# A helical minibinder against DegU, mutation by mutation

The starting design was a 69-residue minibinder that laid two helices against the bacterial transcriptional regulatory protein DegU. All structures and binding outcomes described here were computed from models of the complex, not measured.

Target sequence: MMDRVRLVIAEDDPTMCRSLKMILQTEEQIDLLGCAGDGEQALQLTMQFEPHVLLTDIQMPRLNGIEVTRRIARSAPHVRVVIWTVMGDEQTLFEAIKAGAIGYLLKDSPPQEIIESILAAARGESILHPAMAIRILKEFNRLRETEVQKSDLILDLTPRELEILKLIAQGKRNQEIADELCLARATVRNYISNILFKLHANSRTEAAMIAVKKGLI

Starting binder sequence: QFPPPTRKEVRAMLLALLGIYIGFKIGLLRMREDPNADDDDFDDLFRRFLAFRRYLMDFMDFAEPVLDQ

The binder's first helix set Leu14, Leu15, Leu18 and Ile22 against a largely nonpolar target surface that included Met16, Met22, Ile23, Trp84 and Pro111. Toward one end of this helix, Arg11 met the target's Thr26 and Glu27; toward the other, Tyr21 and Lys25 met the target's Asp13. The binder's second helix covered target Met22 with Met60 and Leu67, while its Asp61 and Glu64 formed salt bridges with target Arg18.

## Arginine 11 to glutamate

With arginine 11 changed to glutamate, the binder was predicted to grip the target less well. Glutamate kept the hydrogen bond to target Thr26 but lost the salt bridge with target Glu27, and binder Leu18 came away from target Pro111. Bringing a negative charge near Glu27 was a likely cause. The starting design was retained.

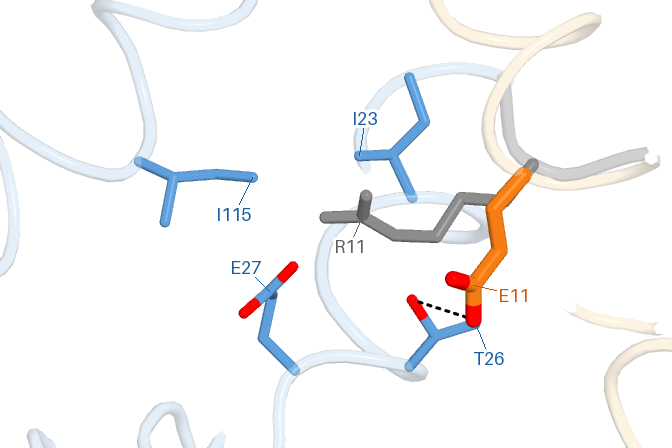
Arginine 11 (gray) to glutamate (orange), with the target's Ile23, Thr26, Glu27 and Ile115 in blue. Here and below, any dashes link polar atoms that lie close in one sampled model; some don't hold up in repeat predictions, and the text doesn't count them.

## Leucine 18 to tryptophan

When leucine 18 was mutated to tryptophan, predicted binding was essentially unchanged. Leucine had touched target Ser19 and Pro111, whereas the larger ring reached target Met16, Leu20, Ile23, Trp84, Pro111 and Ile114. However, the binder shifted: its Leu15 left target Gln112, its Ile22 left target Trp84, and its Lys25 approached the like-charged target Lys107. These costs may have cancelled the added packing, and the mutation was dropped.

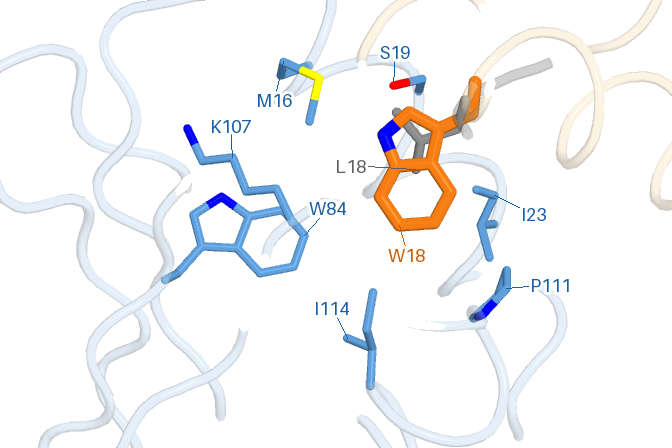
Leucine 18 to tryptophan, among target residues including Met16, Ile23, Trp84 and Pro111.

## Leucine 14 to proline

The leucine 14 to proline candidate was a weaker predicted binder than the best design so far. Leucine had rested against target Met22 and Ile23, but the candidate could not be placed reliably, so its contacts were unknown. Proline probably sacrificed that packing and may also have disturbed the first helix. Leucine stayed.

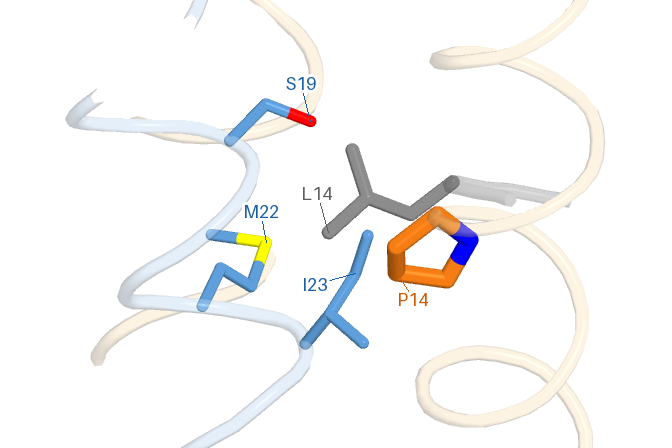
Leucine 14 to proline, beside target Ser19, Met22 and Ile23.

## Leucine 14 to lysine

The computed effect of leucine 14 to lysine on binding was strongly unfavorable. Again, no trustworthy arrangement of the complex emerged. Lysine suits helices well, which suggested that this position needed a nonpolar side chain against target Met22 and Ile23, where burying a charge would be costly. The candidate was set aside.

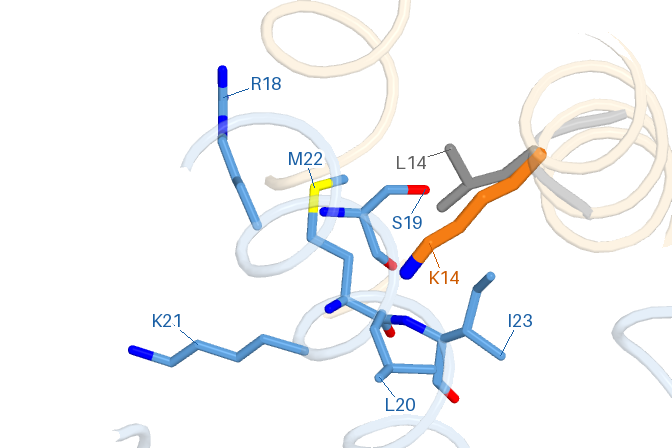
Leucine 14 to lysine, superimposed on the earlier design's pose, with target residues Arg18 through Ile23.

## Phenylalanine 42 to tyrosine

Phenylalanine 42 to tyrosine registered as a possible gain in predicted affinity. Neither ring, on the binder's second helix, made lasting contact with the target. Elsewhere, binder Lys25 gained packing against target Asp13, but the contacts did not show how the added hydroxyl helped. This candidate became the best design so far.

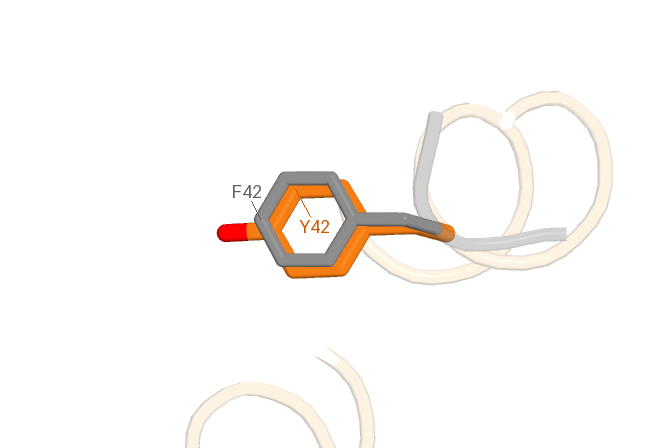
Phenylalanine 42 to tyrosine, with no target residue near enough to draw.

## Proline 5 to methionine

With proline 5 changed to methionine, the binder was modelled as holding the target more tightly. The position lay in the loop ahead of its first helix, and neither residue engaged the target steadily, leaving the gain unexplained. Met5 was carried forward with Tyr42.

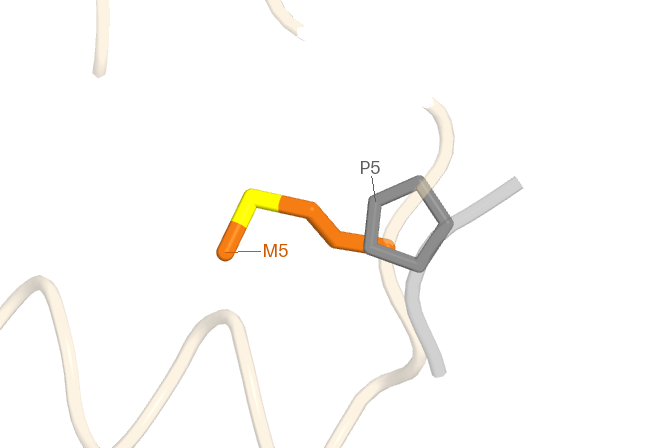
Proline 5 to methionine, with no target residue in drawing range.

## Leucine 15 to phenylalanine

Introducing leucine 15 to phenylalanine into the best design so far left expected binding much as it was. Both side chains lay against target Ile23, Pro111 and Gln112. This patch apparently had room for a ring but offered it no new partners. The mutation was not kept.

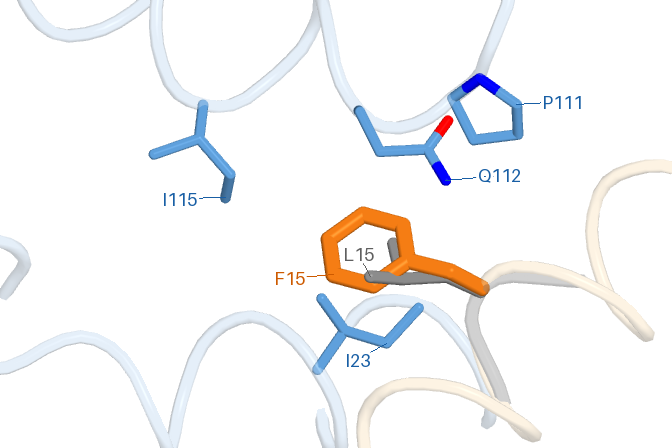
Leucine 15 to phenylalanine, with the earlier binder overlaid on the new pose, near target Ile23, Pro111, Gln112 and Ile115.

## Methionine 60 to leucine

The methionine 60 to leucine candidate was about equal to the best design so far in predicted binding. From the second helix, leucine still met target Arg18 and Met22 but no longer reached Ser19. A shorter nonpolar side chain seemed adequate, though methionine remained in the design.

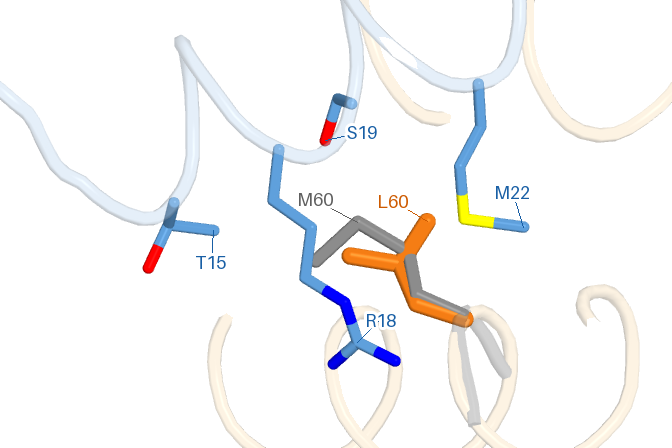
Methionine 60 to leucine, facing target Thr15, Arg18, Ser19 and Met22.

## Glutamate 64 to isoleucine

Glutamate 64 to isoleucine had essentially no computed effect on binding. The salt bridge to target Arg18 disappeared, and isoleucine only grazed that residue and target Met22. Meanwhile, binder Arg30 gained a salt bridge with target Asp108. Either the original pairing contributed little or the new one compensated. The mutation was not adopted.

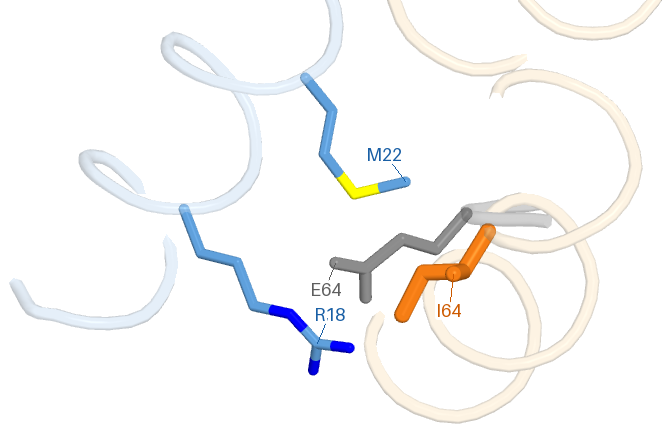
Glutamate 64 to isoleucine, beside target Arg18 and Met22.

## Tyrosine 21 to glutamine

Tyrosine 21 to glutamine was flagged for a large loss of predicted affinity. Tyrosine had hydrogen-bonded to target Asp13 while lying against Asp13, Thr15 and Met16. Glutamine still touched the latter two and formed hydrogen bonds to target Ser19 and the Met16 backbone, but it lost Asp13.

Binder Lys25 also gave up its salt bridge to Asp13, pairing instead with target Glu11 and Asp57, close to the positive target Lys107. The new polar contacts apparently could not replace the aromatic ring and the arrangement around Asp13. Tyrosine was retained.

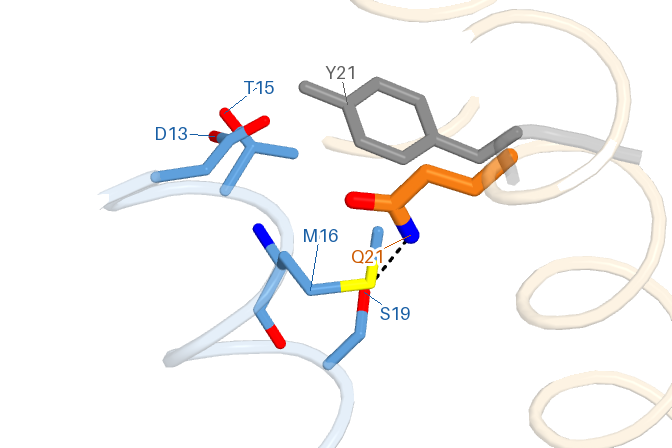
Tyrosine 21 to glutamine, with target Asp13, Thr15, Met16 and Ser19.

## Arginine 11 to serine

With arginine 11 changed to serine, the binder was expected to grip the target about as well as before. Serine preserved the hydrogen bond to target Thr26 without the salt bridge to target Glu27. Binder Asp68 gained a hydrogen bond to target Gln25, while binder Leu67 left Thr26. The salt bridge thus looked dispensable, supporting repulsion as the explanation for the earlier glutamate result. Arginine stayed.

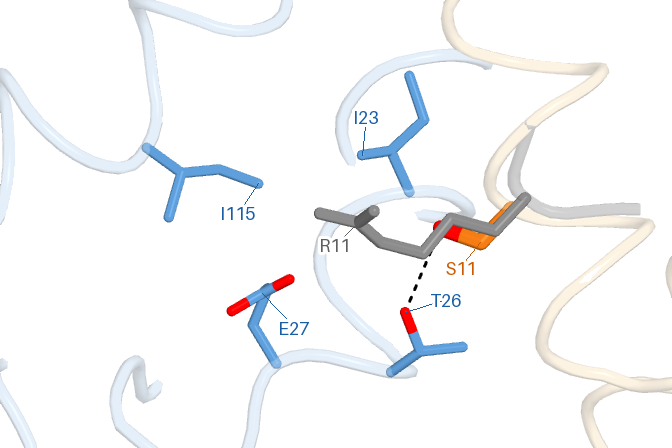
Arginine 11 to serine, near target Ile23, Thr26, Glu27 and Ile115.

## Glutamate 64 to glutamine

When glutamate 64 was mutated to glutamine, predicted binding improved. The neutral amide exchanged the salt bridge with target Arg18 for packing against target Met22 and a hydrogen bond to target Gln25. Binder Asp68 also bonded to Gln25, and target Thr26 gained packing from binder Arg11 while losing it from binder Leu67.

Isoleucine had removed the same charge without benefit, so the gain plausibly came from glutamine's own new contacts. Gln64 joined Met5 and Tyr42 in the best design so far.

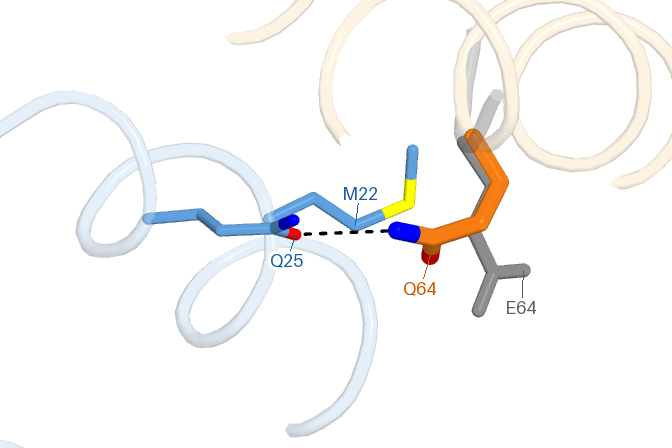
Glutamate 64 to glutamine, with the earlier binder overlaid on the new pose, beside target Met22 and Gln25.

## Phenylalanine 46 to tyrosine

The phenylalanine 46 to tyrosine candidate roughly matched the best design so far in modelled binding. This second-helix position had no persistent target contact with either ring, so the hydroxyl presumably had little to act on. It was not carried forward.

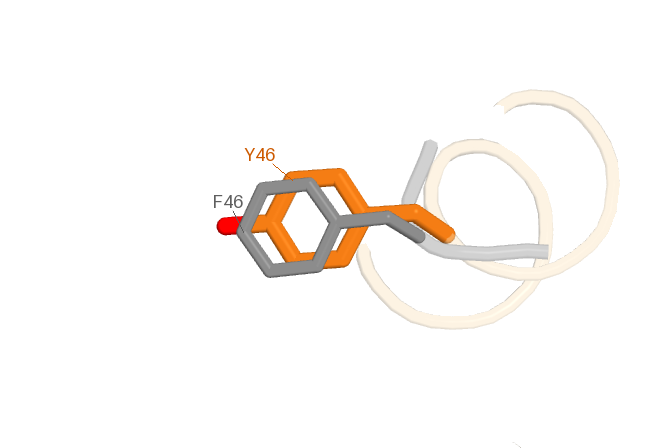
Phenylalanine 46 to tyrosine, with no target residue close enough to appear.

## Leucine 67 to glutamate

The predicted effect of leucine 67 to glutamate on binding was very unfavorable. Leucine, near the end of the second helix, had covered target Met22 and Gln25, whereas glutamate held no stable contact. Binder Gln64 left Met22 and hydrogen-bonded to target Arg18, and binder Arg11 lost its hold on target Thr26. Although binder Leu18 picked up target Met16, swapping a nonpolar contact for a charge seemed to loosen the Thr26 end of the interface. Leucine was kept.

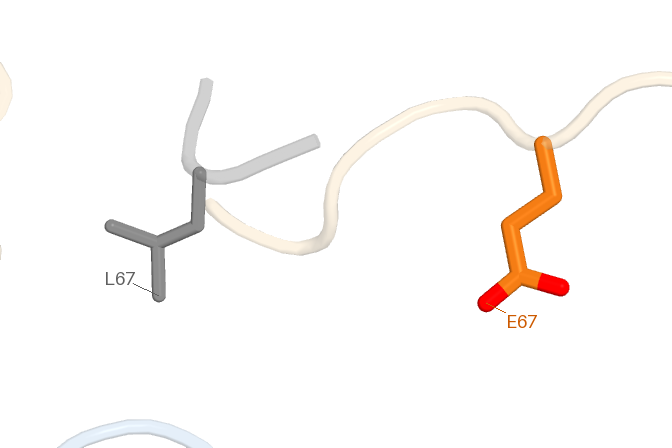
Leucine 67 to glutamate, with the earlier binder overlaid on the new pose and no target residue near enough to draw.

## Arginine 11 to leucine

Arginine 11 to leucine registered as a possible loss of computed affinity. Leucine leaned against target Ile23 and gave up the contacts with target Thr26 and Glu27. Taken with the serine and glutamate candidates, this suggested that the position needed a hydrogen bond to Thr26 from a side chain without negative charge. The mutation was discarded.

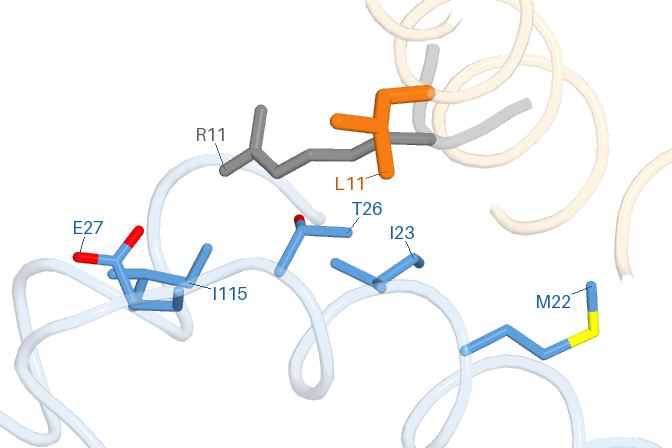
Arginine 11 to leucine, among target residues including Ile23, Thr26 and Glu27.

## Isoleucine 22 to tryptophan

With isoleucine 22 changed to tryptophan, the binder was predicted to hold the target far more weakly. Both residues contacted target Met16, Trp84 and Lys107, so the partners alone did not explain the drop. The bulky ring may have fitted poorly in a space suited to a compact, branched side chain. Isoleucine remained.

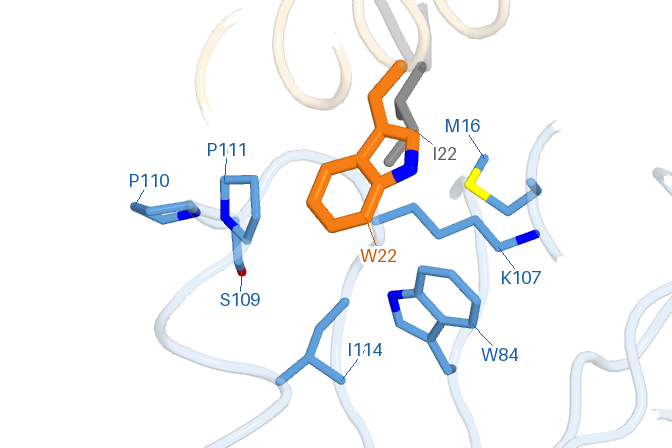
Isoleucine 22 to tryptophan, among target residues including Met16, Trp84 and Lys107.

## Alanine 16 to arginine

When alanine 16 to arginine was introduced into the best design so far, modelled binding improved. Although the position lay on the binder's first helix, neither residue touched the target consistently. An effect on overall charge or on the helix itself was conceivable, but the contacts offered no explanation. The mutation was kept.

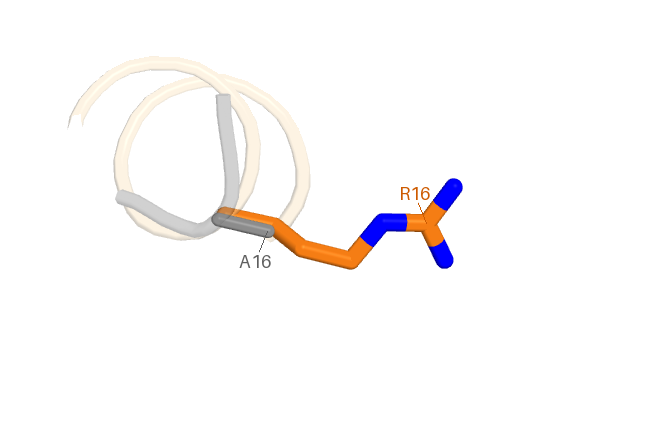
Alanine 16 to arginine, with no target residue close enough to show.

## The best design overall

The best design combined proline 5 to methionine, alanine 16 to arginine, phenylalanine 42 to tyrosine and glutamate 64 to glutamine. Its predicted binding was far better than that of the starting design, and its interface was modelled with confidence. Of the new residues, only Gln64 contacted the target steadily.

Final binder sequence: QFPPMTRKEVRAMLLRLLGIYIGFKIGLLRMREDPNADDDDYDDLFRRFLAFRRYLMDFMDFAQPVLDQ

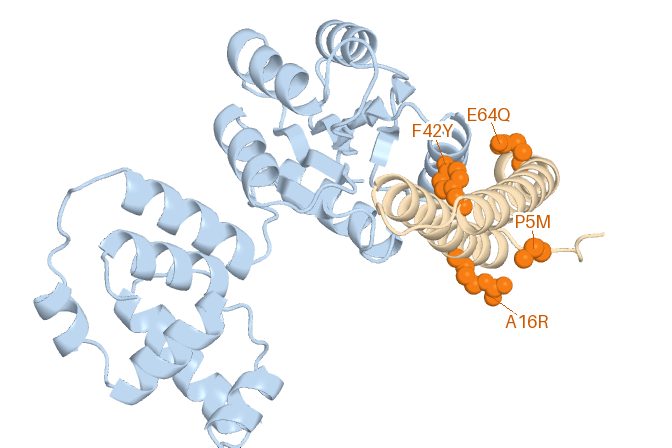
The whole final complex, with the target in pale blue, the binder in pale orange and the side chains that differ from the start as orange spheres.

## What DegU wants from a binder

The predictions favored nonpolar cover over the target's Met22 and Ile23, notably from leucines at binder positions 14 and 67. They also favored tyrosine at binder position 21, holding target Asp13 together with binder Lys25, and a compact isoleucine at position 22 against target Met16, Trp84 and Lys107. Binder positions 15, 18 and 60 accepted other nonpolar side chains without gain.

Toward the edge of the site, the predictions favored hydrogen bonding: arginine or serine at binder position 11 for target Thr26, and glutamine at position 64 for target Gln25. Neither position appeared to need its salt bridge. Binder Met5, Arg16 and Tyr42 were also preferred, for reasons the contacts left open.

The changes to avoid in the binder, by the same predictions, were lysine or proline at 14, glutamate at 67, glutamine at 21, tryptophan at 22, and glutamate or leucine at 11.